# Designing a nanobody against a Paracoccaceae protein

The target is a response regulatory domain-containing protein from Paracoccaceae.

Target sequence: MGPHGTRHGGPAIALVCDAPAIGRRLAQDLECLGGSLRSYPAGPATRDALCADPPDLVIAVVMARDPSALCLCQSVGQTEPFAATRLVVLQDTCREIDHRRARALGADASLPLPCDPAQLREAALRLLAEHA

Starting nanobody, numbered sequentially along the chain: QVQLQESGGGLVQAGGSLRLSCAASGSWENVPLQGWYRQAPGKQRELVAVILSDFSVYADSVKGRFTISRDNAKNTVYLQMDSLRPEDTAVYYCNARRFFGAKEGYWGQGTQVTVSS

Modelled complex:
Amino acid sequence: MGPHGTRHGGPAIALVCDAPAIGRRLAQDLECLGGSLRSYPAGPATRDALCADPPDLVIAVVMARDPSALCLCQSVGQTEPFAATRLVVLQDTCREIDHRRARALGADASLPLPCDPAQLREAALRLLAEHA
Amino acid sequence: QVQLQESGGGLVQAGGSLRLSCAASGSWENVPLQGWYRQAPGKQRELVAVILSDFSVYADSVKGRFTISRDNAKNTVYLQMDSLRPEDTAVYYCNARRFFGAKEGYWGQGTQVTVSS
Repeated sequence: MGPHGTRHGGPAIALVCDAPAIGRRLAQDLECLGGSLRSYPAGPATRDALCADPPDLVIAVVMARDPSALCLCQSVGQTEPFAATRLVVLQDTCREIDHRRARALGADASLPLPCDPAQLREAALRLLAEHA
Repeated sequence: QVQLQESGGGLVQAGGSLRLSCAASGSWENVPLQGWYRQAPGKQRELVAVILSDFSVYADSVKGRFTISRDNAKNTVYLQMDSLRPEDTAVYYCNARRFFGAKEGYWGQGTQVTVSS
């Protein structure tokens, strides 16, 4: 329960992305969901910050050239502080093995990068709504 | 602070249609997520449809048959249910809330939908 929930409504979303231009575009695509969206790099300090205040949703960008976000994805997908946190993984490779890896790490959805904004928004909303 | 009242349930034959309404009393500007959930006897409550701004999401079992919509001027959210099946029989609940996954939020009392074969 965040101290500002009464003023904004909507979900708490953490966007984990080391590529600033991609991150800004994704943040724009998710703006319509409302609530709070905060952007983070893929390092271990981010895992610590998210553990201290778990969001409703993590959207993690995993690049084939720099897969550093995978450790964070494993933490979010498989550890107790994040039991109520949903995880979407966006990947710049779309092979079936990449999707299987994301699912094995605990991702609730995996989508290609670049991602259709409508597809991303619908996946996010479905995962967040299924908690009721 | 927000009270929700469902209406429009009833008995209908398979293949028929119903339209559920959920009217809000009080201010709902701080509860931008509205939705419909249902609970059949002996089952857990499940998502039917949810709407946020101009985006809506449906459970797979109702896609193409149900439509959620909102009239902001009337503080009312609707569920149009077409091509009804006996498996849709349940109590339908309206929900409005600020945060996904939180117990915060407002629930209606529920309206019974019964679909006869």

Every structure and binding verdict here comes from computation, not measurement.

## V50Y and F55E

Consider V50Y with F55E. Does the pair raise, lower or preserve predicted binding? It lowers it.

In the binder's CDR2 loop, V50 rests against target L125 and A129, and F55 against target C32 and R121. With a bulkier group at 50 and a charge at 55, the candidate has no reliable modelled pose. Either mutation could be responsible, and the starting nanobody remains the working design.

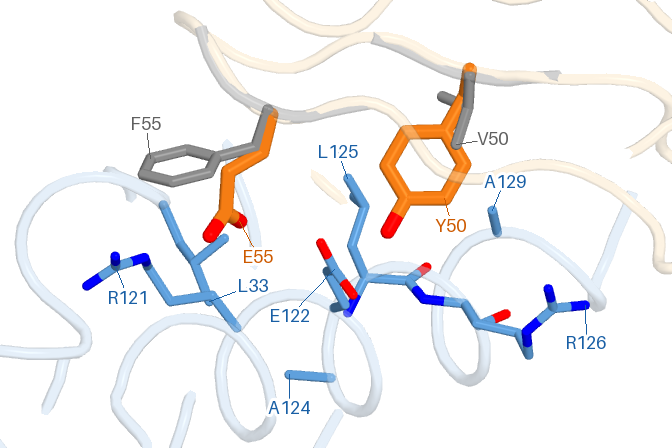
V50Y and F55E overlaid on the earlier pose near target R121, L125 and A129, with old side chains gray, new ones orange and target residues blue. In every panel, a dashed line is a polar contact in that particular model; a bond that most other predictions lack is treated as absent in the text.

## L52A and F100L

Do L52A and F100L together improve or worsen binding? They are predicted to worsen it.

Binder L52 touches target L33 and L125, while F100 in CDR3 meets target L125, L128 and A129. Both mutations trim hydrophobic side chains, which may be why no convincing pose remains.

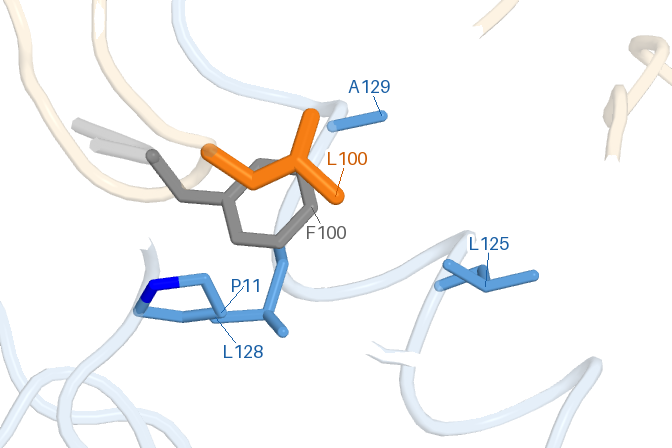
F100L beside target P11, L125, L128 and A129.

## F55G

Is F55G bad news for binding? Yes, predicted binding suffers.

Glycine removes the ring that lies against target C32 and R121, and the binder's placement becomes uncertain. Lost packing or a floppier CDR2 could explain this.

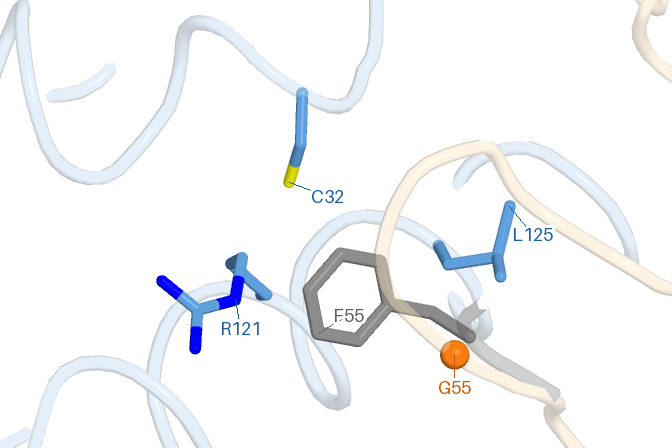
F55G overlaid on the earlier pose near target C32, R121 and L125.

## V50L

Any binding benefit from V50L? None, it is a predicted liability.

Leucine keeps valine's greasy character but reaches farther, and the candidate docks unconvincingly. Space against the target helix at L125 and A129 may be tight.

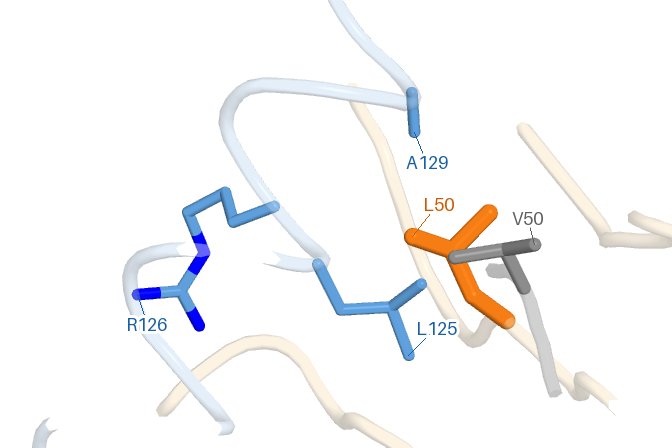
V50L beside target L125, R126 and A129.

## V50W and V57H

Consider V50W with V57H. Does computed binding rise, fall or hold? It falls.

These binder valines share one target helix, with V57 touching target E122, L125 and R126. No dependable pose emerges. Tryptophan may crowd the helix, or histidine may be too polar, but the pair cannot separate those effects.

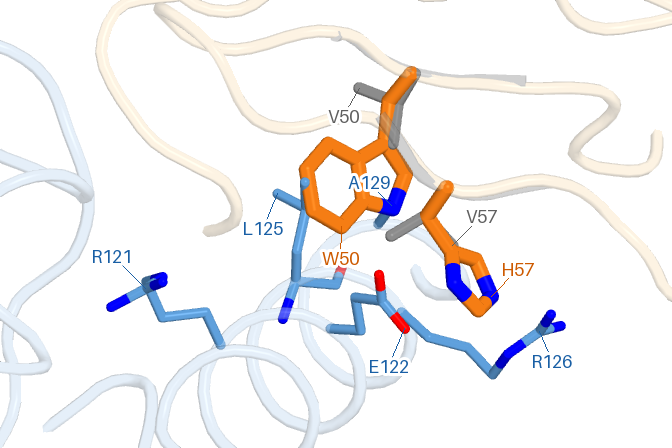
V50W and V57H overlaid on the earlier pose near target E122, L125, R126 and A129.

## L33Q

Does the binder mutation L33Q help or hurt? It hurts predicted binding.

This CDR1 leucine only grazes target L125, yet polar glutamine leaves the docking unresolved. So faint a contact does not readily explain the result.

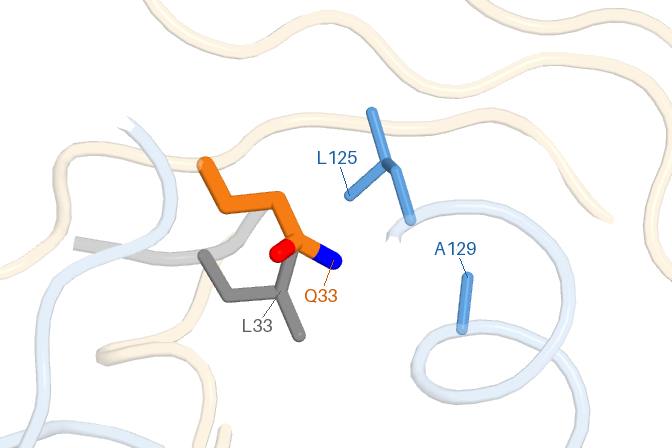
Binder L33Q near target L125 and A129.

## V50F

Does V50F spell trouble? Yes, binding is expected to suffer.

An aromatic ring replaces the compact valine against target L125 and A129, and the model cannot settle on a placement. Every replacement tried here is larger than valine, so crowding is a plausible common cause.

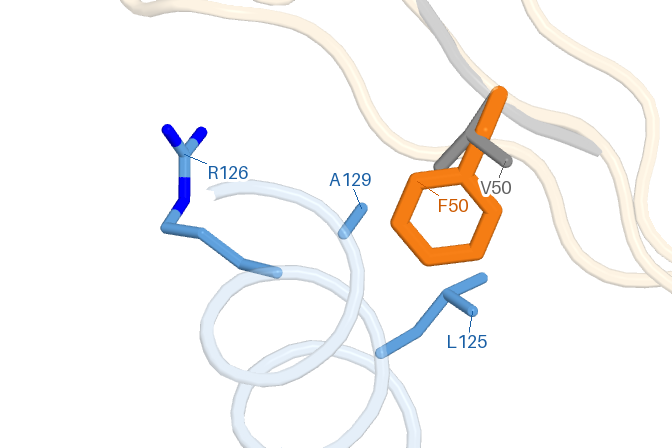
V50F overlaid on the earlier pose near target L125, R126 and A129.

## S53Y and F99W

Anything to gain from S53Y with F99W? No, the pair is a computed liability.

Binder S53 in CDR2 has no consistent target partner, while F99 in CDR3 lies against target G10. Both side chains grow and the pose becomes doubtful, though the contacts do not single out a culprit.

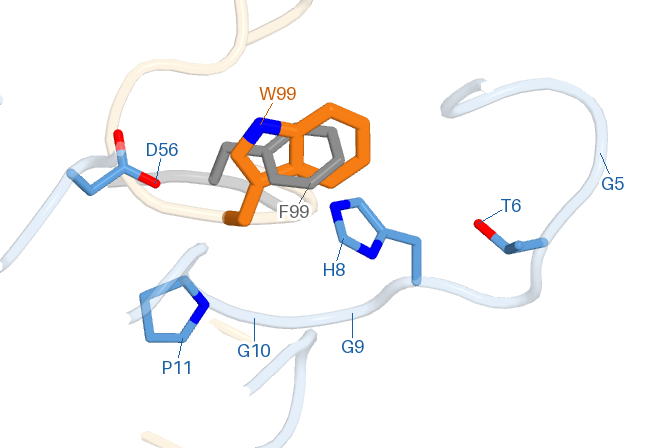
F99W near target H8, G9, G10, P11 and D56.

## P32F

Consider P32F. Does it raise, lower or preserve modelled binding? It lowers it.

Binder P32 in CDR1 sits against G9 in a target loop. Phenylalanine adds bulk and releases proline's backbone constraint, either of which might account for the uncertain docking.

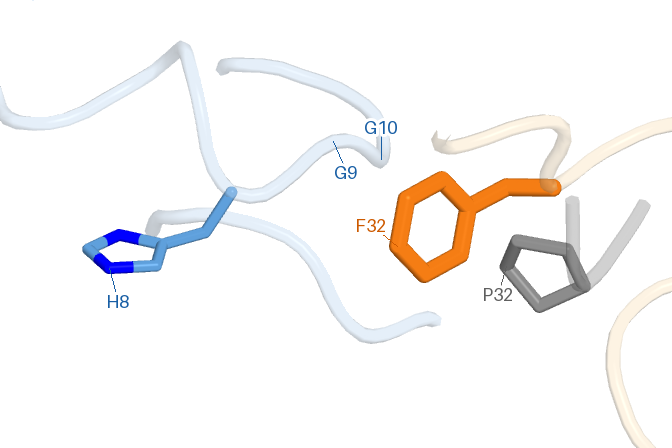
P32F beside target H8, G9 and G10.

## F99W

Does F99W alone improve or worsen binding? It worsens it in the prediction.

Even with binder S53 intact, the candidate lacks a trustworthy pose. Tryptophan's double ring may be too large for the spot phenylalanine occupies at target G10.

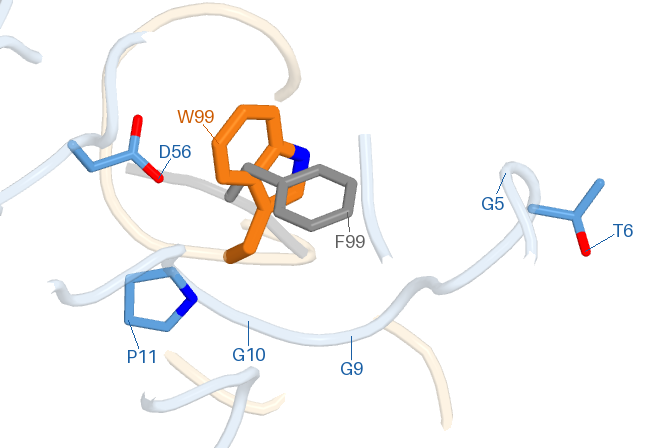
F99W beside target G9, G10, P11 and D56.

## V57P

Is V57P bad news? Yes, computed binding drops.

Valine's fit against target E122, L125 and R126 gives way to an unresolved placement. Proline restricts the backbone and lacks an amide hydrogen, so it may distort this stretch of CDR2.

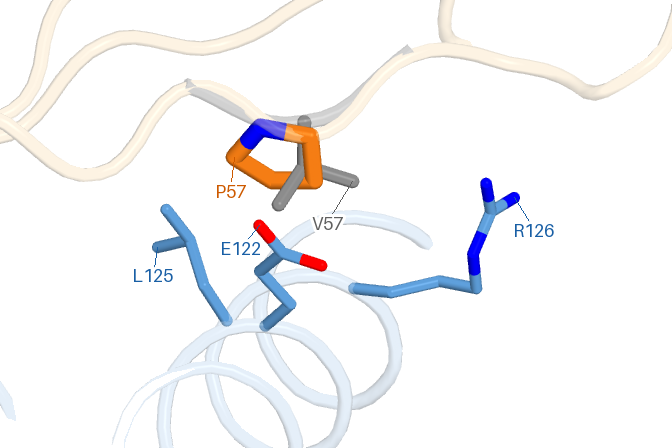
V57P overlaid on the earlier pose near target E122, L125 and R126.

## G105D

Any binding benefit from G105D? Yes, a large predicted benefit.

Binder G105 in CDR3 has no lasting target contact, whereas aspartate's carboxylate offers a hydrogen bond to target H131. The pose also shifts. Binder L33 now meets target A129, binder L52 reaches target P11, and binder R97 hydrogen-bonds to the backbone of target E130.

In exchange, binder Y37 and W107 leave target A132, and binder L47 leaves target A129. The gain may reflect this rearrangement as much as the new bond. G105D joins the working design.

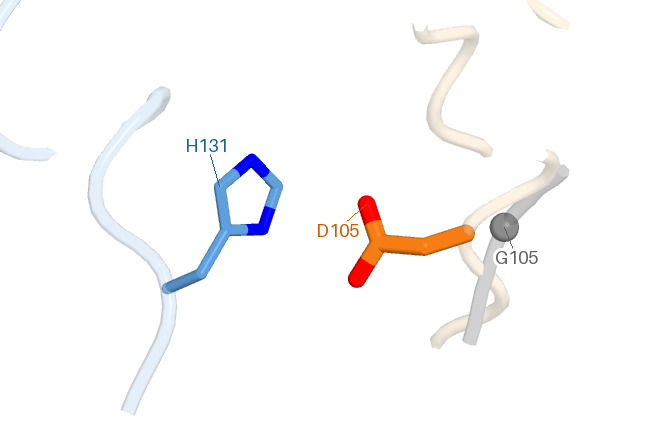
G105D beside target H131, with the old binder overlaid on the new pose.

## F99H

Consider F99H. Does predicted binding rise, fall or hold? It falls.

In the working design, binder F99 now makes a backbone-to-backbone hydrogen bond with target G9 and nestles among target G9, G10, P11, D56 and L128. Histidine merely brushes G9, perhaps because it is too polar for this largely nonpolar patch. Binder P32 picks up target G10, and binder F100 picks up target P11 and D56, but these apparently do not compensate.

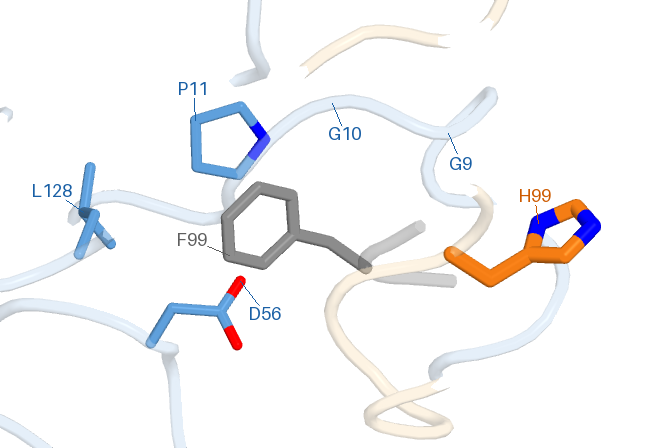
F99H among target G9, G10, P11, D56 and L128.

## G101R

Does G101R improve or worsen binding? It is predicted to improve it.

Neither glycine nor arginine holds a steady target contact at this CDR3 position, and binder K103 loses a salt bridge to target D56. The contacts leave the gain unexplained. G101R is carried forward alongside G105D.

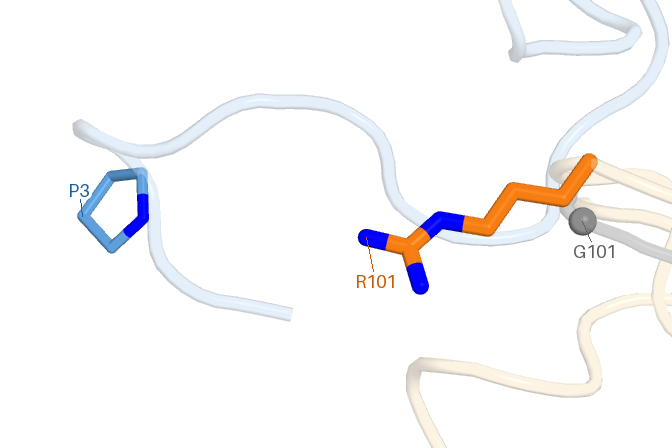
G101R shown with target P3.

## F99L and F100G

Are F99L and F100G bad news? No, good news: predicted binding rises.

Binder L99 keeps the backbone bond to target G9 and the hydrophobic contacts with target P11 and L128, giving up G10 and D56. At binder position 100, a ring resting on target G9 gives way to a backbone hydrogen bond with target D56.

Nearby, binder R101 and K103 form salt bridges with target D53 and D56, respectively. K103 loses its hydrogen bond to the backbone of target A84, and binder L33 moves from target A129 to L128. Smaller side chains may let CDR3 bring its positive charges to these acids, though neither mutation can be credited alone. Both enter the working design.

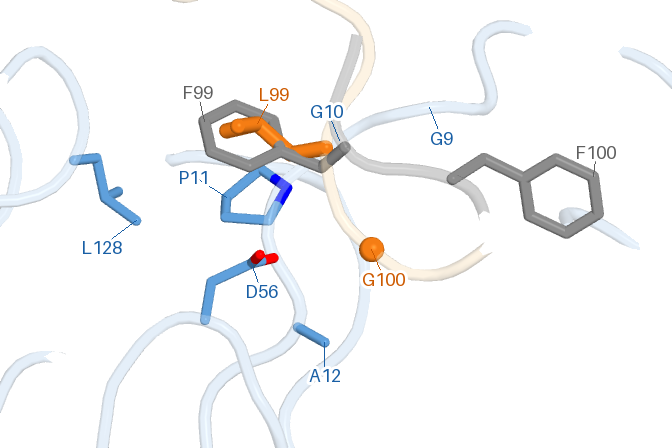
F99L and F100G near target G9, P11, D56 and L128.

## F55G with the revised CDR3

Any benefit from F55G in this setting? None, it is a large predicted liability.

Binder F55 still lies against target C32 and R121, and without its ring the candidate has no credible pose. The revised CDR3 apparently cannot replace that packing, so F55 stays.

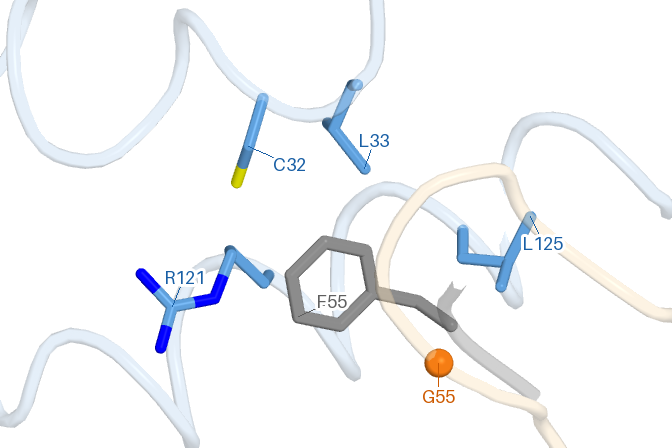
F55G overlaid on the earlier pose near target C32, L33, R121 and L125.

## What the target wants from a binder

The best design carries F99L, F100G, G101R and G105D. It has a confidently modelled interface and is predicted to bind far better than the start.

Final sequence: QVQLQESGGGLVQAGGSLRLSCAASGSWENVPLQGWYRQAPGKQRELVAVILSDFSVYADSVKGRFTISRDNAKNTVYLQMDSLRPEDTAVYYCNARRLGRAKEDYWGQGTQVTVSS

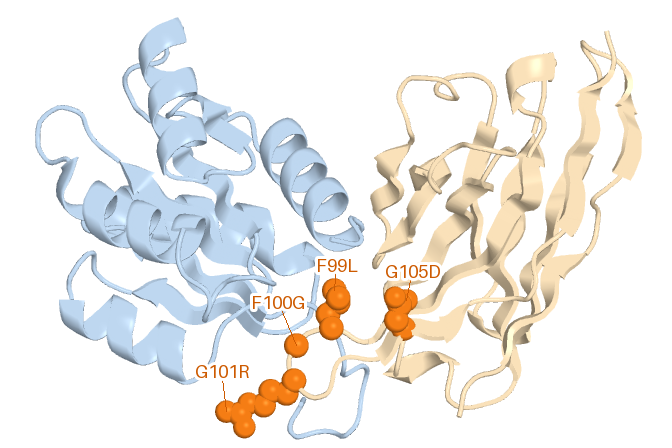
The final complex, with the target pale blue, the binder pale orange and the mutated side chains as orange spheres.

The predictions favor a hydrophobic CDR2 against the target's helices: compact valines at binder positions 50 and 57, leucine at 52 and an aromatic ring at 55. The case for L52 rests on its contacts and one paired mutation. In CDR1, they favor keeping P32 and L33.

In CDR3, they favor a moderately sized hydrophobic residue at 99 facing target P11 and L128, ideally leucine paired with glycine at 100. Positive side chains at binder 101 and 103 complement target D53 and D56. Aspartate at 105 is strongly favored, although in the final model target H131 is held by binder Y37, R97 and W107 instead.

They argue against enlarging binder position 50, stripping the ring from 55, putting proline at 57, or placing tryptophan or histidine at 99.